# Design review: a minibinder against a bacterial four-helix bundle

## The starting design and how it sits

The starting design is an 82-residue minibinder that lays two helices against a bacterial four-helix bundle protein. Every structure here is a computed model of the complex, and every binding outcome is a prediction from such models, not a measurement.

Target sequence: MKKASVITEKSYVFALKVVALARAIRKQGEYELASQLIRSGTSIGANVEEAQNGFSRADFIAKIGIALKEAAETRYWLRLLRDSQLSPKDNISQAILDVEELHRILASIVKTSREKPPPQLSILHPQLSAKRLRS

Starting design: DEDDDLSLDGLIDAFMEIAEQIFELIIEDFEAMRLFNRFAQLIVQLDDPDLSPEQREALQQEAGSIASRLRGFVAEAREEQQ

The predicted pose of the binder on its target:
């Protein structure tokens, strides 16, 4: 029934994939790129979760924007790992497809929010209106 | 009219406009990413009702400056694609 969190579910599943990828990359001796990947890749879902905590419309938009930036950065690290052949085979190519999907979903959320949607945004995150006054 | 452009709603509009343009254009500039992240932080800070007028004005001016710089990155990226 909770359809409002497609991005939440997908970004969490992606974070699990990033953790597994980073672990495998570290086992091959590459620590620095693994650290960059895990930081940016898990930050996507973390910012999506923070957006859904409902601080305010401003907080929601800002957190979704940060998640979008983290998705773009993660894609960069994944491409670097793929093209430098520092990754397990097919897993990195699938992760690139997955982060590109997250990117499209996040971009769509921003575009919809820019069109000044009716109060339905607060219906999807009813706590945003109640928490907009927190620092 | 300057207050409207630097109001929280005006800055949110600018932030969303820039987000849509920057990431659609696949801007890989690390400075642009850093500025975008700072802009997001400023949006959150400006939502604080307890800001002093001086704090609010300073944050608004920084956000406006960042928005201008990010639009410069967008314009440059569009010229390179043409």
């Amino acid at each position: 029934m909770k359809k409002a969190s497609v991005i939440t579910e997908k970004s969490y599943v992606f974070a699990l994939k990033v953790v597994a990828l980073a672990r495998a990359i570290r086992k091959q001796g590459e620590y620095e790129l693994a650290s960059q990947l895990i930081r940016s890749g898990t930050s996507i879902g973390a910012n999506v979760e923070e957006a859904q905590n409902g601080f305010s419309r401003a907080d929601f938009i800002a957190k979704i924007g940060i998640a979008l930036k983290e998705a773009a950065e993660t894609r960069y690290w994944l491409r670097l790992l793929r093209d430098s052949q520092l990754s397990p085979k097919d897993n990195i190519s699938q992760a690139i497809l997955d982060v590109e999907e997250l990117h499209r979903i996040l971009a769509s959320i921003v575009k919809t929010s820019r069109e000044k949607p009716p109060p339905q945004l607060s219906i999807l995150h009813p706590q945003l209106s109640a928490k907009r006054l927190r620092s | 009219d300057e207050d409207d452009d630097l109001s929280l709603d005006g800055l949110i509009d600018a932030f969303m406009e820039i987000a849509e343009q920057i990431f659609e254009l696949i801007i890989e500039d690390f400075e642009a990413m850093r500025l975008f992240n700072r802009f997001a932080q400023l949006i959150v800070q400006l939502d604080d009702p307890d800001l002093s007028p001086e704090q609010r004005e300073a944050l608004q001016q920084e956000a406006g400056s960042i928005a201008s710089r990010l639009r410069g990155f967008v314009a440059e990226a569009r010229e390179e694609q043409q």

Binder helix 1 presents I12, F15, M16 and F23 to a largely nonpolar strip of the target running from A58 and I61 to A72, with H103 and V110 alongside. Binder helix 2 sets M33, F36, N37, A40 and I43 along the target's A58 to K69 stretch. Around the edge, binder E20 and E28 form salt bridges with target R114 and R79, and binder D47 hydrogen-bonds to target S56.

Each trial makes one or two replacements in the working design, meaning the best design so far, and is judged against it.

## The rim at target R114

Trial 1 is E17D, which is predicted to leave binding about as it is. E17, on binder helix 1, only grazes target R114, whereas the shorter aspartate forms a salt bridge with it. That arginine already pairs with binder E20, so another exposed charge pair may add little. The starting design remains the working design.

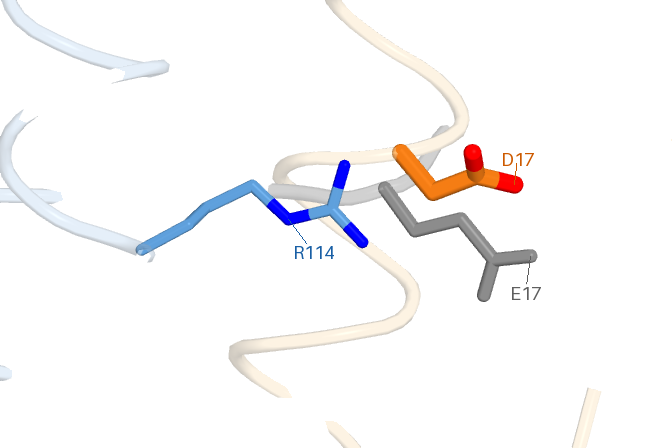
E17D beside target R114, with the old side chain in gray, the new one in orange and target residues in blue, as in all the close-ups. The close-ups each come from a single predicted structure, whose polar contacts are dashed; the text follows the consensus of the predictions, so the two can differ.

## The face around target I61, A62 and G65

In trial 2, with I12M/F36L in place, the binder is expected to bind far worse. Before the change, I12 on helix 1 rests on target A58 and I61, and F36 on helix 2 covers G65 and K69. The variant has no reliable modelled pose, so its new contacts are unknown. Both replacements stay hydrophobic, which suggests that shape matters at one or both positions. The pair is dropped.

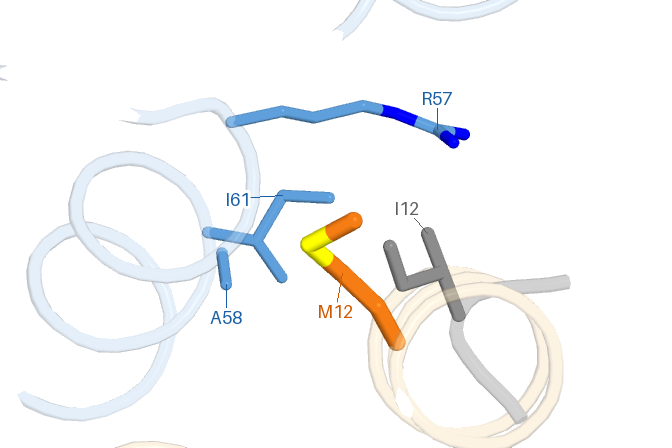
I12M with target R57, A58 and I61.

Trial 3, F36T/D48H, sharply lowers predicted affinity and is also set aside. Binder D48 is a loop residue with no steady target contact, while F36 lies over target G65. Glycine has no side chain and leaves a hollow that a ring can fill but a small, polar threonine probably cannot. That makes F36T the likelier cause, though this trial cannot separate the two and yields no dependable complex.

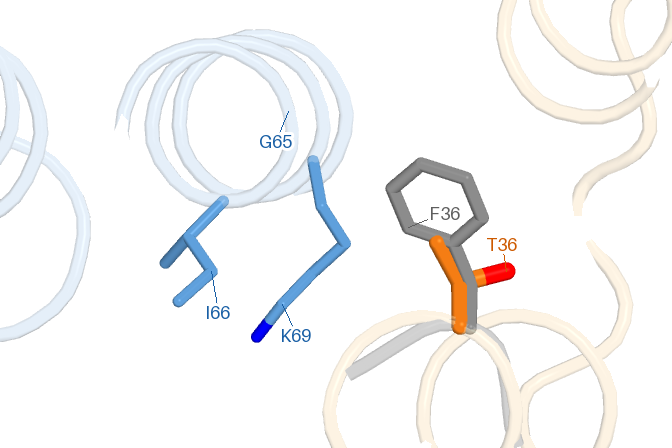
F36T, laid onto the earlier design's pose, with target G65, I66 and K69.

In trial 4, F15N/V44W leaves a much weaker predicted binder, one that cannot be placed on the target with confidence. F15 on helix 1 covers target I61, A62 and G65, and asparagine would put a polar amide on that nonpolar patch. V44 on helix 2 just brushes target D59, A62 and K63, where tryptophan may be too large. Either could be responsible, and neither is kept.

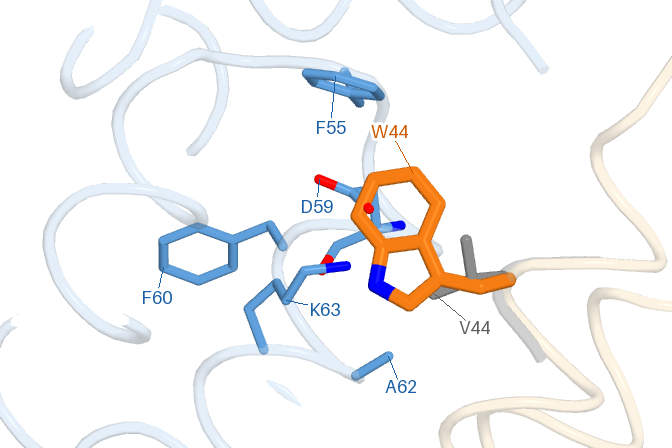
V44W, laid onto the earlier design's pose, with target F55, D59, F60, A62 and K63.

For the binder carrying A40L, in trial 5, the modelled association is strongly disfavored relative to the working design. The methyl group of A40, on helix 2, sits against target A62 and I66. With leucine, no convincing pose emerges. The likely reason is that the helices approach too closely here to admit a larger side chain, so alanine stays.

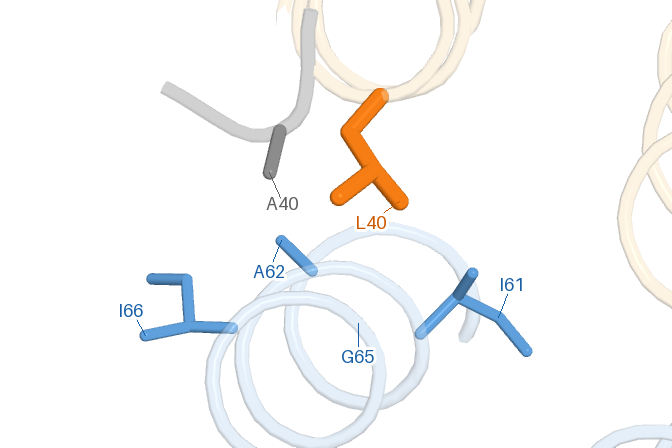
A40L with target I61, A62, G65 and I66.

## Binder helix 2 and target K69

Trial 6, N37L, probably impairs binding, by the prediction. Binder N37 lies against target K69, and the leucine gives up that contact for one with I66. The new hydrophobic contact apparently does not make up for losing a polar neighbor of the lysine. The replacement is not kept.

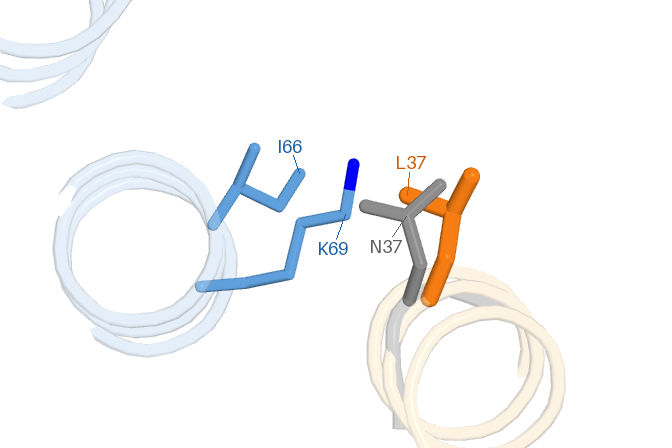
N37L with target I66 and K69.

Trial 7 is L42A, and its computed effect on binding is close to none. Although position 42 is on binder helix 2, neither leucine nor alanine makes steady contact with the target there, which fits the neutral result. The working design keeps L42.

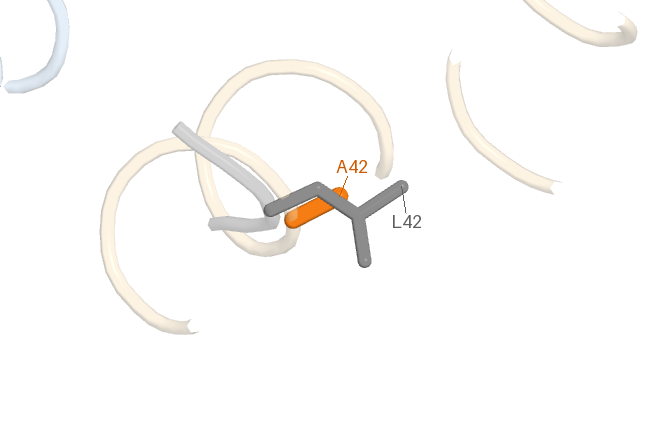
L42A, with no target residue close enough to be drawn.

In trial 8, with F36T alone, the binder is predicted to bind far worse. The ring that covers target G65 and K69 is gone, and no trustworthy pose remains. This replacement is therefore enough to account for the loss in trial 3, without D48H. Trial 2 also fits a need for a broad ring here, though I12M clouds that comparison. F36 stays.

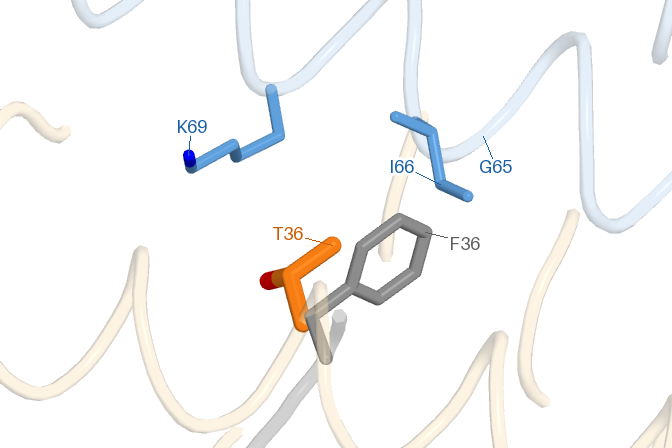
F36T with target G65, I66 and K69.

## Binder helix 1, from target A58 to H103 and R114

Trial 9, F23M/V44A, greatly decreases the binder's modelled affinity and leaves its placement uncertain. Binder F23 spans target L68, A72 and H103, a site where flexible methionine may be a poor stand-in for a flat ring. Alanine would also shorten V44's already marginal reach toward the target. F23 has more contact to lose, but the cause is not isolated, and both replacements are dropped.

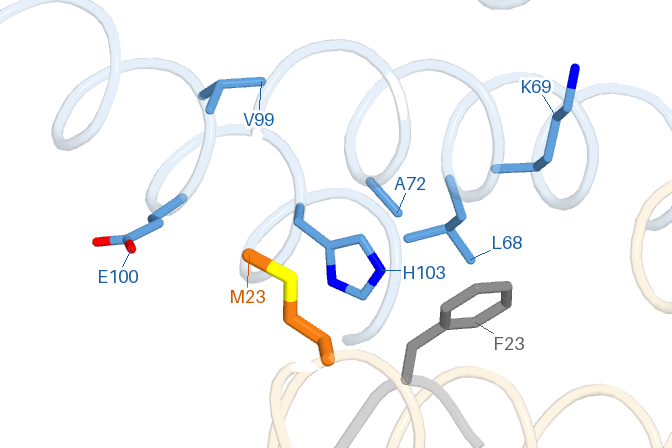
F23M with target L68, K69, A72, V99, E100 and H103.

Trial 10, F15L/E20T, leaves the binder much weaker in the prediction. Leucine still meets F15's partners, target I61, A62 and G65, though with less surface. Threonine loses E20's salt bridge to target R114 and its packing against K111, and only skims H103. On helix 2, binder I43 also loses its contact with target A58, suggesting a small shift of the whole binder. The lost charge and the smaller hydrophobe may both contribute, and neither is carried forward.

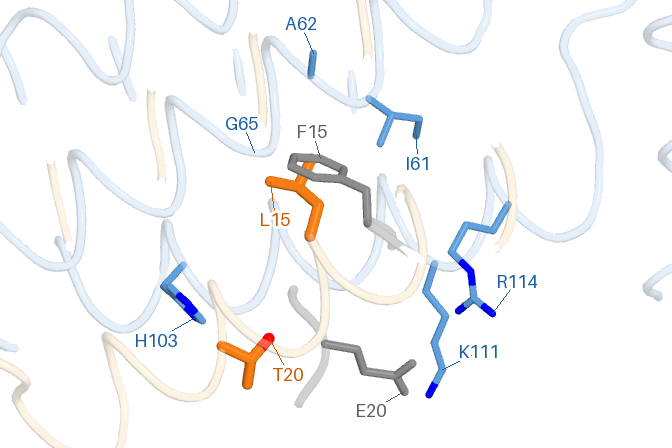
F15L/E20T with target I61, A62, G65, H103, K111 and R114.

With I12D/P49L, in trial 11, the predicted association is far less favorable than the working design's, and no pose is well supported. Binder P49 is in a loop without steady target contact. I12 lies on target A58 and I61, where a carboxylate would be costly to shield from water. I12D is the more plausible culprit, although losing proline could alter the loop. The pair is discarded.

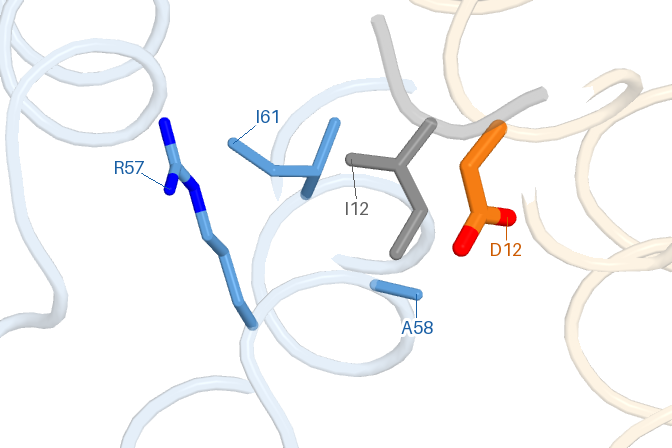
I12D with target R57, A58 and I61.

Trial 12, M16V, is expected to impair binding. Binder M16 reaches target I61, V110, S113 and R114, bridging two target helices. Valine keeps V110 and R114 but loses the other two. It seems too short to span the site, and its branching next to the backbone also suits a helix less well. Methionine stays.

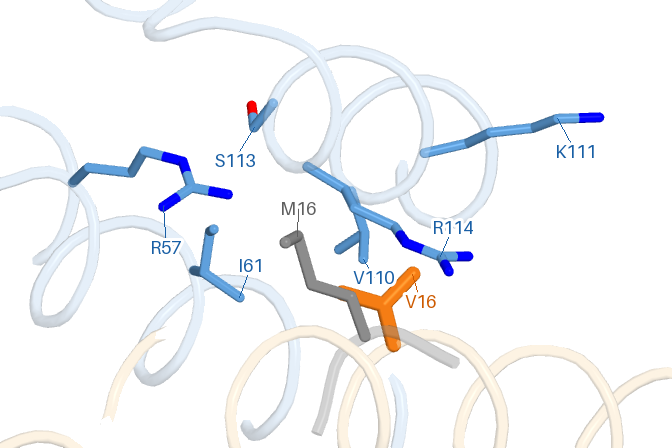
M16V with target R57, I61, V110, K111, S113 and R114.

Trial 13 is E17Q/E20N, and the prediction is that it weakens binding. Glutamine loses E17's faint contact with target R114. Asparagine loses E20's hold on K111 and R114 and makes only glancing contact with target A107 and V110. Both trials that remove E20 fare worse, which points to its salt bridge, though each includes a second replacement. The working design is still the starting sequence.

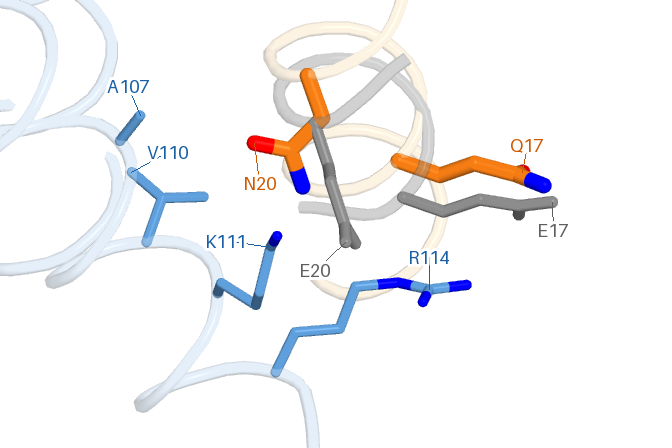
E17Q/E20N with target A107, V110, K111 and R114.

## Target R57, K69 and the surface between them

In trial 14, with D9E/N37E, the binder is predicted to bind the target better. On helix 1, D9 has no steady contact, while the longer glutamate reaches target R57 and forms a salt bridge. On helix 2, E37 keeps the packing against target K69 that leucine lost in trial 6 and adds a salt bridge to it, at the price of sitting near the like-charged target E70. The new charge pairs plausibly outweigh that repulsion, but their shares are unknown. Both replacements enter the working design.

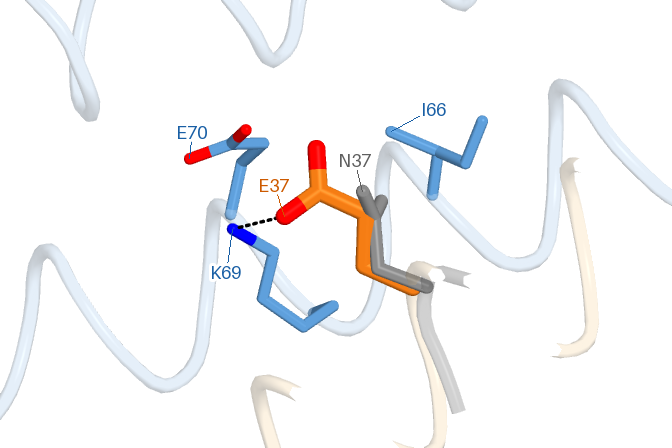
N37E with target I66, K69 and E70.

Trial 15, I12L/A40M, markedly reduces computed affinity against this new working design, and the complex cannot be modelled reliably. Leucine changes the shape that I12 presents to target A58 and I61, while methionine adds bulk where A40 meets A62 and I66. Crowding at position 40 would agree with trial 5, but I12L may contribute too. Neither is kept.

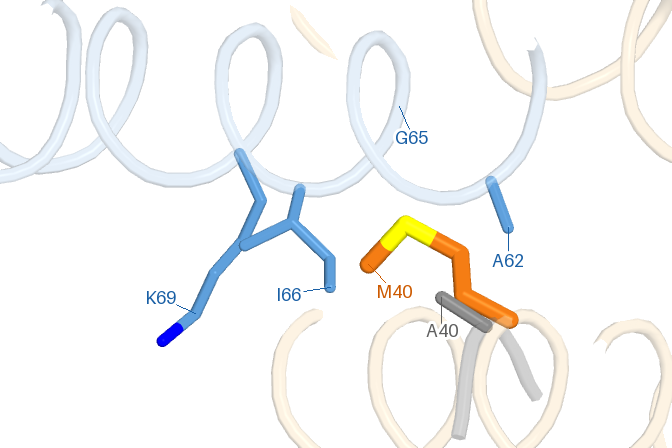
A40M with target A62, G65, I66 and K69.

## The edges at target R114 and K63

Trial 16, D13F, leaves an about equally good binder in the model. In the working design, D13 on helix 1 forms a salt bridge with target R114, and phenylalanine packs against that arginine instead. Aromatic rings can interact well with arginine, so one contact may simply offset the other. D13 stays.

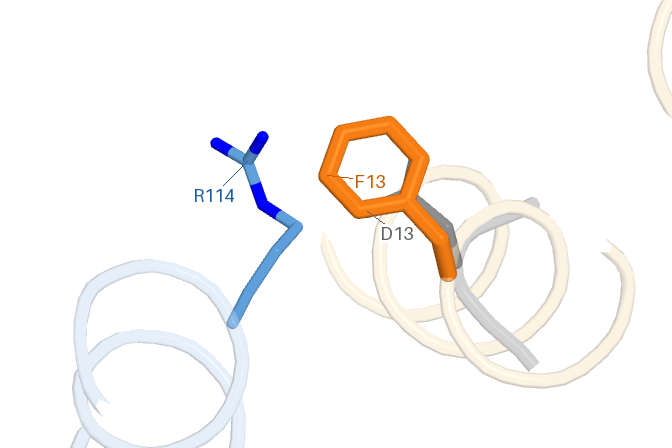
D13F with target R114.

For the binder carrying V44I, in trial 17, the predicted association is favored over the working design. Valine sits at the limit of contact with target D59, A62 and K63, whereas isoleucine settles against A62 and K63. One extra carbon appears to close a small gap while keeping a similar branched shape. The alanine and tryptophan tried here came with other replacements, so they set no firm size limits. V44I is carried forward.

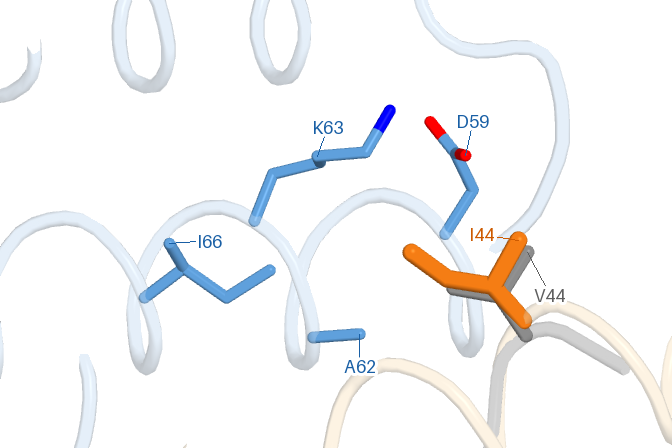
V44I with target D59, A62, K63 and I66.

Trial 18, M16L, probably makes little difference to modelled binding. Leucine retains all of methionine's partners, target I61, V110, S113 and R114. Set beside valine in trial 12, this suggests that the position needs hydrophobic reach more than methionine itself. The working design keeps M16.

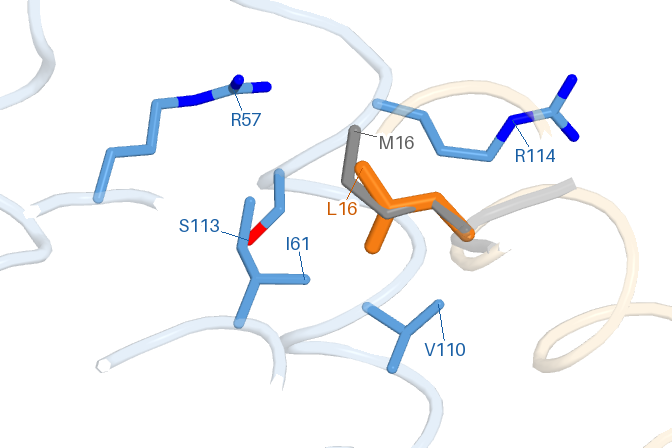
M16L with target R57, I61, V110, S113 and R114.

## The assembled interface

The best design overall carries D9E/N37E/V44I. It is predicted to bind better than the starting design, and its interface is modelled with confidence.

Final design: DEDDDLSLEGLIDAFMEIAEQIFELIIEDFEAMRLFERFAQLIIQLDDPDLSPEQREALQQEAGSIASRLRGFVAEAREEQQ

The original hydrophobic face remains, joined by the contacts of E9, E37 and I44. In this model, binder L8 also meets target A58, binder F30 lies against target E73, Y76 and W77, and binder E28 pairs with both R75 and R79. None of those three positions is tested by a replacement.

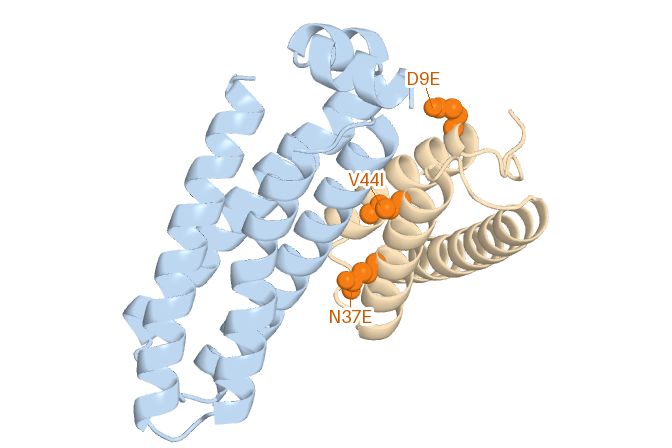
The whole final complex, with the target in pale blue, the binder in pale orange and side chains that differ from the start as orange spheres.

## What this target wants from a binder

The predictions favor a closely fitted hydrophobic face along the target helix bearing I61, A62 and G65. The clearest preferences in the binder are F36 over target G65 and K69, a small alanine at 40 against A62 and I66, methionine or leucine at 16 to reach both I61 and V110, and isoleucine at 44 against A62 and K63. Binder I12, F15 and F23 also look worth keeping, though that evidence comes only from paired replacements.

Around this face, the predictions favor glutamates that reach the target's basic residues: binder E9 to R57, E20 to R114 and E37 to K69, again judged from pairs. Binder positions 13, 17 and 42 tolerate the single replacements tried there without a gain. They argue against bulk at 40, a short side chain at 16, leucine at 37, and small or polar residues in place of the hydrophobic anchors.